# Designing a minibinder for a Bradyrhizobium NTF2 family protein

The surface this binder covers is made of loops, with prolines, glycines and hydrophobic side chains lying alongside polar and positively charged ones. It belongs to a nuclear transport factor 2 (NTF2) family protein from Bradyrhizobium.

Target sequence: MDRRQFVFSIVAATALSAGARDGHAECGELTSNEFVRELYEKQARLHAANAPLAADEFHALFASDLRKLMQSPRRTPNNMPVGPLLNAFFGWGVLPGMEIKVEKLALVSGNHEGPATVGVDLNYRGESHRILVHAVRENEVWLVANIIYHNGKSLVSHYRGITAR

Starting binder: MDKEKVAEVIEEASKFIKENPQFKEVRKFFKIIDYLDDDELKDFLKSVIAYLKQNHDPDDPKTKKLIKLLKKALKLLSE

Modelled complex:
């Protein structure tokens, strides 16, 4: 008897329809690269469609420490709120509705089962832009712990109110 | 880099966008410009130039003028 079915039968047998799997492979099947690719392809589709996630769905994508920062960001040194991001996954160089192609991913450090830094090549404006995604697992769920954009700024530093001068 | 000159060119571009209704989407994009540091601003301006080349007639004199102003700002930011 398949032991995944024991646990799954209690919860997921009734959810054998496609919706019950929530767009993720079974626990333990996704590598860090597969997680980041699926995440970034979905976010690129949502961005091109100008169809942002609801706030709770959006925050659920991030590791607990980053989520807390996003919900209570620090002010900049000039006592101003941190500015808006055009898109947290892509940074400030990606205008609303812009098409973004997710190209090559590569494990930069860590391992396939987490924690990992995954390099992601994105194409927009006819140019390739490399970002680094810090992926971690919390309670068997893949989450984003940070994103380092091609200009070196990061999602964490942004919400900490750190401003380049 | 001459930050005062960058600000003057950005303000000139902003005024030009405001005066020309065909650029209303660019005007919407520009609402975030005061929140951007120099590296973010460079990246943003590159995307606005790409948007203009794709979504407007490249031979239109007003489109050419706006792209020229944005490229001038980019050059100043890169020096």
């Amino acid at each position: 008897m398949d032991r995944r079915q024991f646990v799954f039968s209690i919860v997921a047998a009734t959810a054998l329809s496609a919706g019950a799997r929530d767009g993720h492979a079974e626990c333990g099947e996704l590598t860090s690269n597969e997680f980041v690719r699926e995440l970034y392809e979905k976010q690129a589709r949502l961005h091109a469609a100008n169809a942002p996630l609801a706030a709770d769905e959006f925050h659920a994508l991030f590791a607990s420490d980053l989520r807390k920062l996003m919900q209570s960001p620090r002010r900049t040194p000039n006592n101003m709120p941190v500015g808006p991001l055009l898109n947290a996954f892509f940074g400030w160089g990606v205008l609303p509705g812009m098409e973004i192609k997710v190209e090559k991913l590569a494990l930069v450090s860590g391992n396939h089962e987490g924690p990992a830094t995954v390099g992601v090549d994105l194409n927009y404006r006819g140019e390739s832009h490399r970002i680094l995604v810090h992926a971690v697992r919390e309670n068997e769920v893949w989450l984003v712990a940070n994103i380092i954009y091609h200009n070196g700024k990061s999602l964490v530093s942004h919400y900490r109110g750190i401003t380049a001068r | 880099m001459d930050k005062e000159k960058v600000a003057e060119v950005i303000e000139e571009a902003s005024k030009f966008i405001k005066e020309n209704p065909q650029f209303k989407e660019v005007r919407k994009f520009f609402k975030i410009i005061d929140y951007l540091d120099d590296d973010e601003l460079k990246d943003f301006l590159k995307s606005v130039i790409a948007y203009l080349k794709q979504n407007h007639d490249p031979d239109d004199p007003k489109t050419k003028k706006l792209i020229k102003l944005l490229k001038k700002a980019l050059k100043l930011l890169s020096e």

All structures and outcomes here were computed from predicted complexes, and none was measured.

The binder has 79 residues, so any higher number refers to the target. At the start, its second helix laid Phe29, Ile32 and Tyr35 against the target's loops. Its third helix brought Phe44 and Tyr51 to target Leu95, while Glu40 and Asp43 formed salt bridges with target Lys153 and Arg125, respectively. Each variant was made from, and compared with, the best design so far, called the template.

## A50W and N55K

All told, this variant was predicted to bind more strongly. Binder Ala50 had touched only target Arg125, whereas tryptophan also reached Met98. Position 55 made no lasting contact before or after, so the broad indole ring is the likelier explanation, though it was not tested alone. The variant became the template.

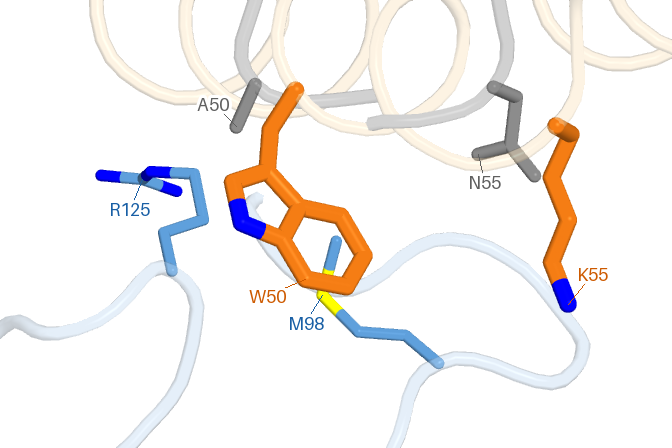
A50W and N55K with target Met98 and Arg125, showing old side chains in gray, new ones in orange and target residues in blue. Each close-up shows one of several predicted models, with close polar atoms joined by dashes; the text follows the consensus of the predictions, so the two can differ.

## F29W, V48T and E79Q

Relative to the template, these mutations were predicted to be about neutral. Binder Trp29 met target Leu95 and Pro96 just as phenylalanine had. Thr48 only grazed Leu95, where valine had rested against it, and position 79 stayed off the interface. The template was kept.

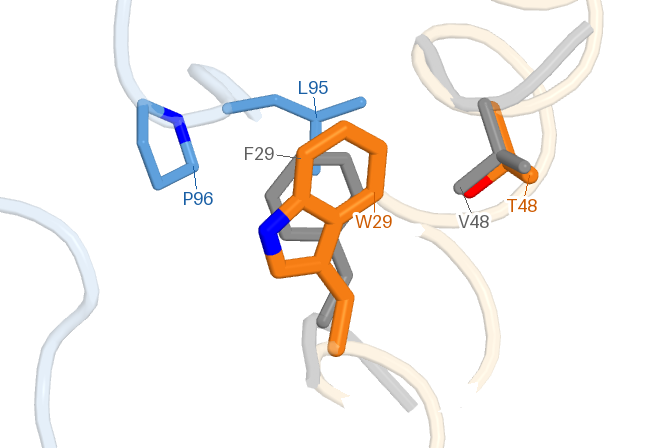
F29W and V48T with target Leu95 and Pro96.

## F29V, D37N, F44L and S47F

These changes to the binder greatly weakened predicted binding, and the complex could not be modelled reliably. In the template, Ser47 hydrogen-bonded to target Arg125 and the Gly93 backbone, so a bulky ring there may not have fitted. Shrinking Phe29 and Phe44 could also have uncovered target Leu95. Nothing was carried forward.

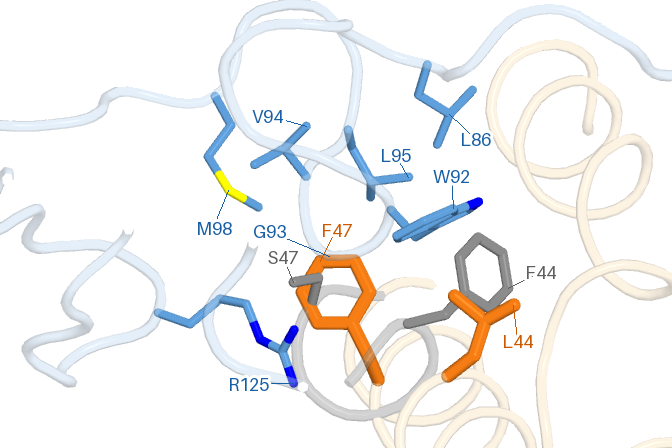
S47F and F44L with target Gly93, Leu95 and Arg125.

## F29V, I32V, K46W and W50Y

For this set, binding was expected to fall, and the template stayed. Binder Val32 kept target Leu86 but no longer reached Pro84, and Ser47 lost Leu95. Val29 added Leu86, while Trp46 and Tyr50 retained their predecessors' partners. Smaller side chains at 29, 32 and 50 may have filled the interface less fully.

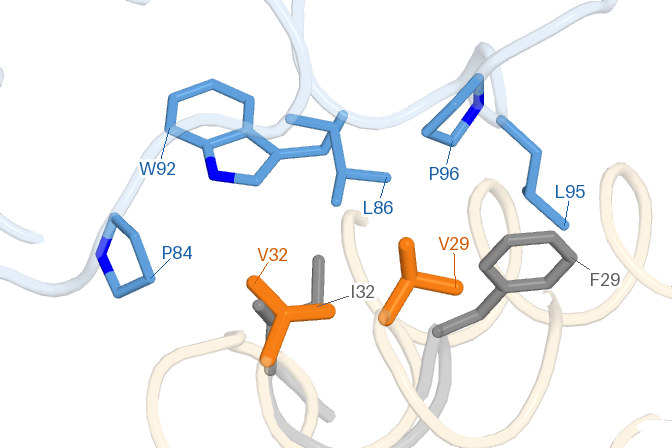
F29V and I32V with target Pro84, Leu86, Leu95 and Pro96.

## F29W, I32A, D37S and F44M

These mutations rendered the binder weaker in the prediction and were dropped. Trp29 preserved its position's contacts, but Ala32 lost target Leu86, Met44 left Leu95, and Ser37 gave up a faint touch on Lys153. Binder Leu36 and Val48 also came away from target Trp92 and Leu95, suggesting a general loosening of the hydrophobic packing.

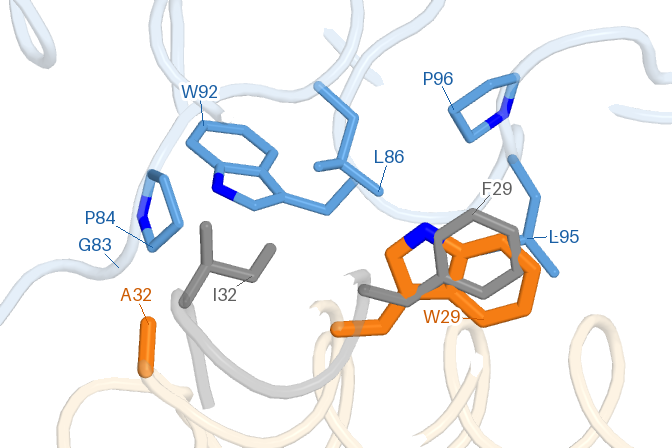
F29W and I32A with target Pro84, Leu86, Leu95 and Pro96.

## F29M, I32V, E40M and Y51F

This variant was modelled as a worse binder than the template, which was retained. Met40 still lay against target Trp92 and Lys153 but, lacking a charge, could not replace glutamate's salt bridge. Met29 lost target Pro96 and Val48 lost Leu95, while Val32 and Phe51 kept their partners. Any of these losses could have contributed.

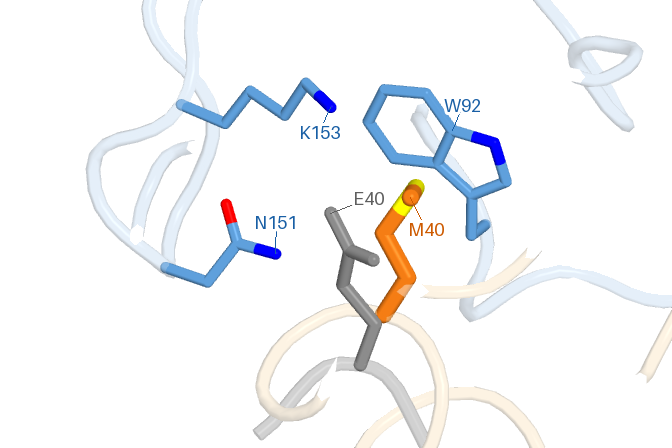
E40M with target Trp92, Asn151 and Lys153.

## F29W, S47G and Q54K

Overall, this variant was predicted to bind far more strongly. Gly47 gave up serine's hydrogen bonds and only brushed the target, yet binder Tyr51, Lys54 and Lys55 all gained contact with target Met98. At position 29, tryptophan kept Pro96 and exchanged Leu95 for Leu86.

Removing the side chain at 47 may have let the third helix settle closer to the target, which would also fit the poor result with phenylalanine there. The mutations' separate shares are unknown, and all entered the new template.

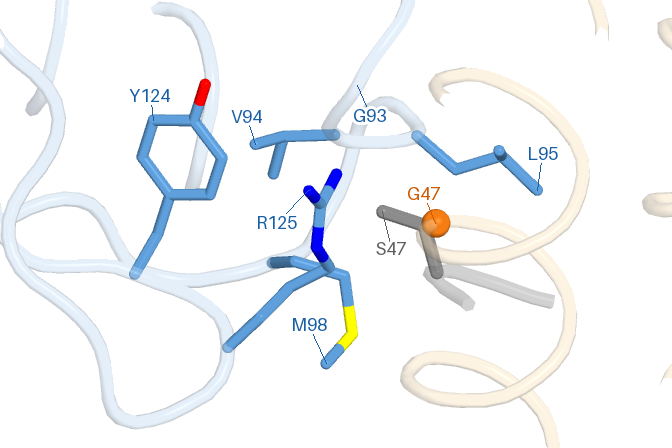
S47G with target Gly93, Leu95, Met98 and Arg125.

## E25K, W29M, W50A and K55N

Compared with the new template, this combination was predicted to be highly detrimental, and it was discarded. No dependable binding arrangement emerged. The mutations removed the binder's Trp29 ring from target Leu86 and Pro96, and took Trp50 and Lys55 away from Met98. Those losses probably mattered more than that of Glu25, which had only skimmed the target's Asn50.

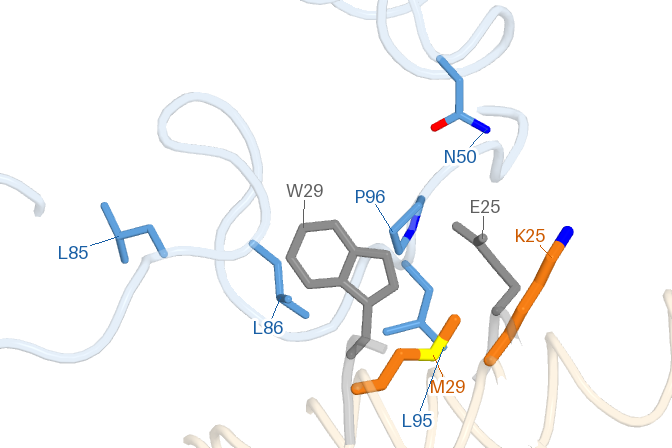
W29M and E25K with target Asn50, Leu86 and Pro96.

## W29F, Y35A and K55E

These substitutions sharply weakened computed binding and were not kept. Phe29 returned from target Leu86 to Leu95. Ala35 hardly reached Gly83 and Pro84, where tyrosine's flat ring had rested, and Glu55 lost Met98. Binder Leu36 also left Trp92, and Asp43 rearranged its hydrogen bonds. Thinner packing across the site is a plausible cause.

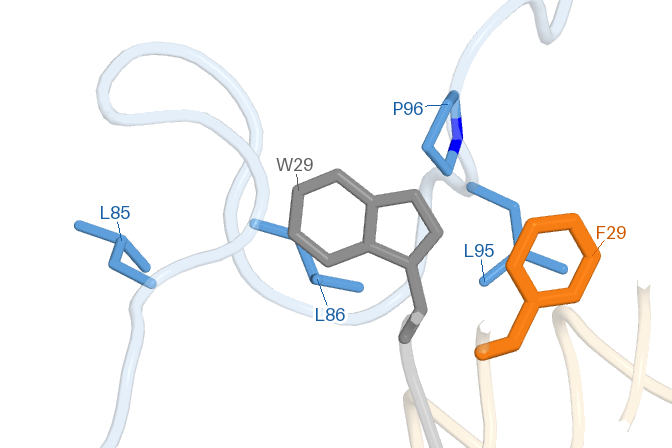
W29F with target Leu86, Leu95 and Pro96.

## D38E, E40I, D43N and V48I

Here binding was expected to fall steeply, so the template stood. The binder could not be placed with confidence, leaving only the old contacts as clues. Its Asp43 had formed a salt bridge with target Arg125 and hydrogen bonds with His150 and the Gly93 backbone. Asparagine has a similar shape but no charge, and E40I removed another negative charge beside target Lys153.

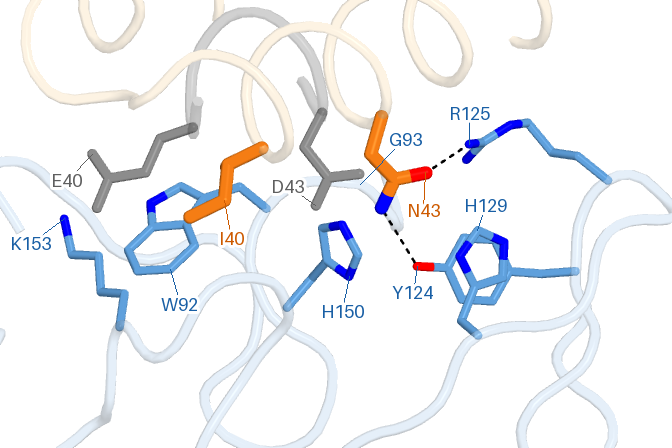
D43N and E40I with target Gly93, Arg125, His150 and Lys153.

## E25K, D39N, D43A and K55Y

This set left the binder much less able to bind in the prediction, and it was set aside. Again there was no trustworthy complex to inspect. Alanine's side chain can make none of Asp43's polar interactions, so the result fits a need for a carboxylate near target Arg125. Replacing binder Lys55 beside Met98 may also have counted.

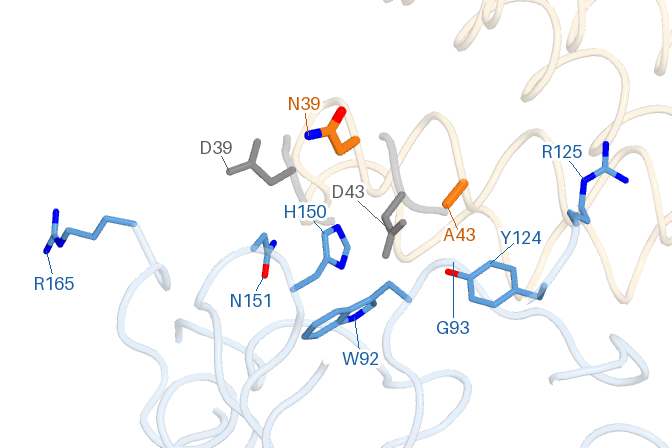
D43A and D39N with target Arg125, His150 and Asn151.

## F16V, D38N, L52V and K62D

Against this target, the variant was computed to be a better binder than the template. The contacts do not explain why: none of these positions steadily touched the target before or after, and binder Asp43 even lost a backbone hydrogen bond with Arg125. All the mutations were carried into the new template.

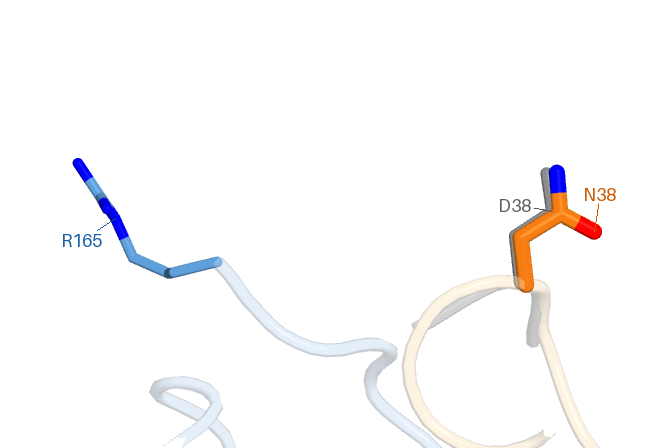
D38N with target Arg165.

## F44E, K46I, Y51H and K55A

Taken together, these mutations gave far weaker predicted binding and were rejected. Binder Phe44 had nestled against target Leu86 and Leu95, whereas glutamate hydrogen-bonded to the Gly93 backbone. His51 and Ala55 lost Met98, though Ile46 stayed on Arg125. The binder shifted, and Trp29 and Ile32 left Leu86. A charged group probably suits these leucines poorly.

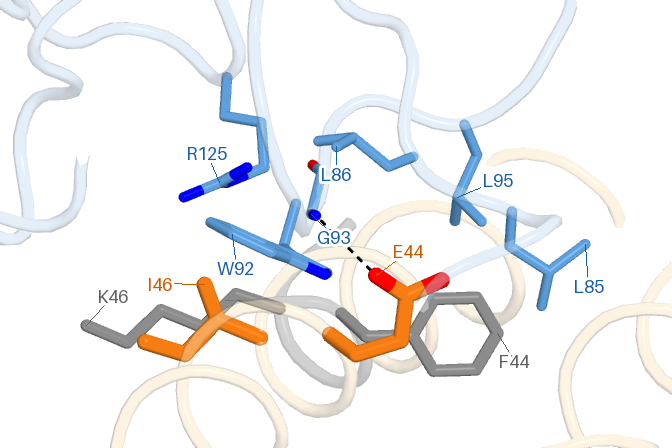
F44E and K46I with target Leu86, Gly93, Leu95 and Arg125.

## I32L, L36W and D37L

Relative to the template, this set was predicted to be very harmful, and it was not adopted. Trp36 kept target Trp92, added Gly83 and Leu86, and hydrogen-bonded to the Pro84 backbone. However, binder positions 29, 32 and 44 all lost Leu86, and the salt bridges from Asp37 to Lys153 and Asp43 to Arg125 disappeared. The large ring may have gained its contacts by displacing its neighbors.

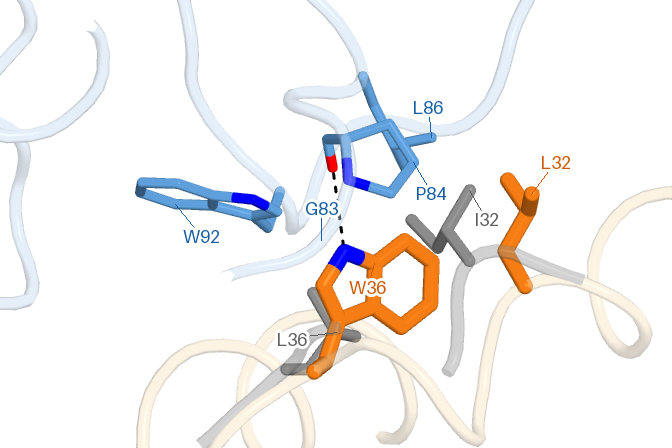
L36W and I32L with target Gly83, Pro84, Leu86 and Trp92.

## L36V, F44V, K46Y and V48I

These binder mutations weakened modelled binding by a wide margin, leaving the template in place. Val44 touched target Trp92 instead of Leu86 and Leu95, while Val36 and Ile48 scarcely reached their former partners. Tyr46 stayed against Arg125, but Asp43 lost its salt bridge there. Valine's short reach suggests that position 44 needs size as well as hydrophobicity.

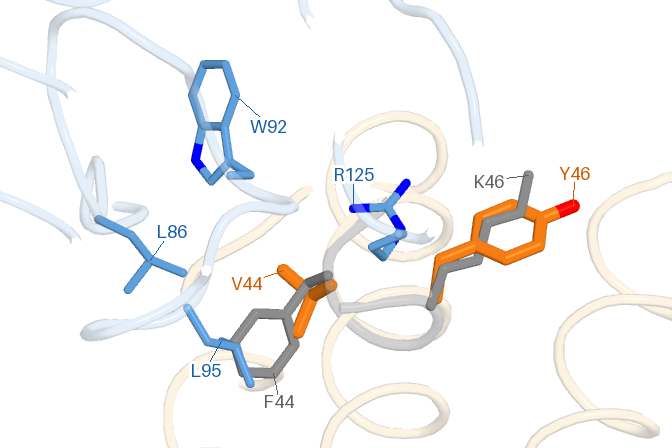
F44V and K46Y with target Leu86, Trp92, Leu95 and Arg125.

## E40L and K46E

For this pair, predicted binding dropped sharply, and neither mutation was kept. Glu46 turned a like-charge encounter with target Arg125 into a salt bridge, while Leu40 retained its packing but lost the bridge to Lys153. Perhaps the lost bridge was worth more, since binder Asp43 already paired with Arg125, although a cost from K46E cannot be excluded.

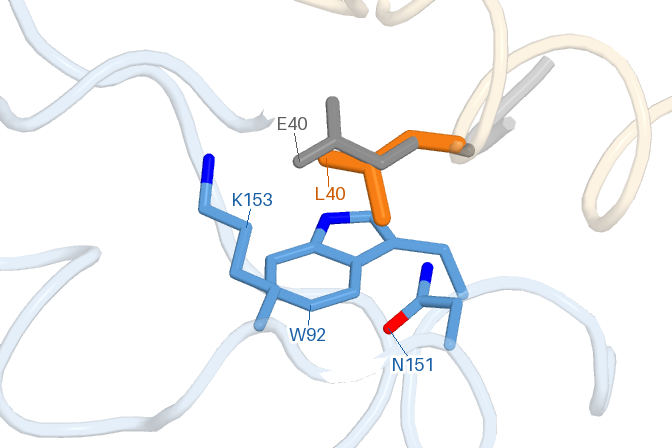
E40L with target Trp92, Asn151 and Lys153.

## I32L, E40L and F44R

These changes made the binder far weaker in the prediction and were not retained. Arg44 hydrogen-bonded to the backbones of target Pro84 and Trp92 but lost Leu95. Leu32 lost Leu86, and Leu40 lacked the Lys153 salt bridge. The binder moved, with Tyr35 and Leu36 giving up their packing, and the new hydrogen bonds apparently could not compensate.

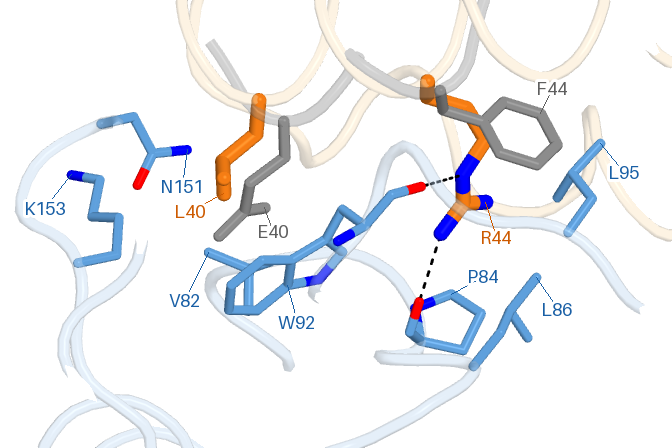
F44R and E40L with target Pro84, Trp92, Leu95 and Lys153.

## F16V, F29W, D38N, S47G, A50W, L52V, Q54K, N55K and K62D together

The best design carried these mutations. It was predicted to bind far better than the start, with a confidently modelled interface.

Final binder: MDKEKVAEVIEEASKVIKENPQFKEVRKWFKIIDYLDNDELKDFLKGVIWYVKKKHDPDDPDTKKLIKLLKKALKLLSE

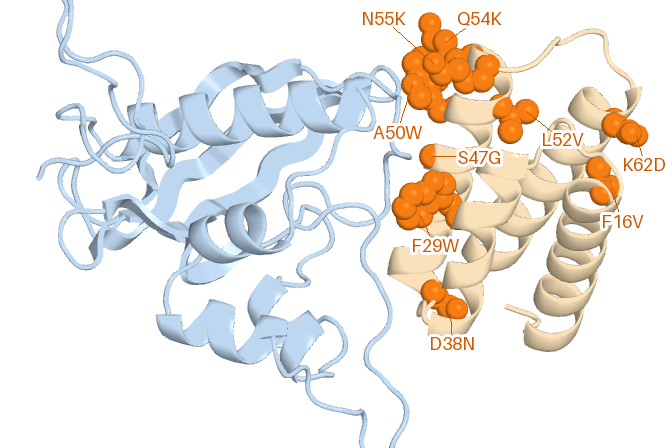
The final complex, with the target in pale blue, the binder in pale orange and side chains that differ from the start as orange spheres.

## What this target wants

Because mutations always came in groups, preferences at single positions are inferences. The predictions favor a hydrophobic binder face, with Trp29, Ile32, Tyr35, Leu36, Phe44 and Val48 covering target Pro84, Leu86, Trp92, Leu95 and Pro96. Every variant replacing Ile32 or Phe44 fared worse. Along the third helix, they favor tiny glycine at 47, followed by aromatic Trp50 and Tyr51 and the long chains of Lys54 and Lys55 around target Met98.

They also favor acidic side chains at binder positions 40 and 43, and perhaps 37, facing target Lys153 and Arg125. They argue against neutralizing those charges, adding bulk at 47, putting a small or charged residue at 44, or gaining a new contact at the expense of the existing packing on target Leu86 and Leu95.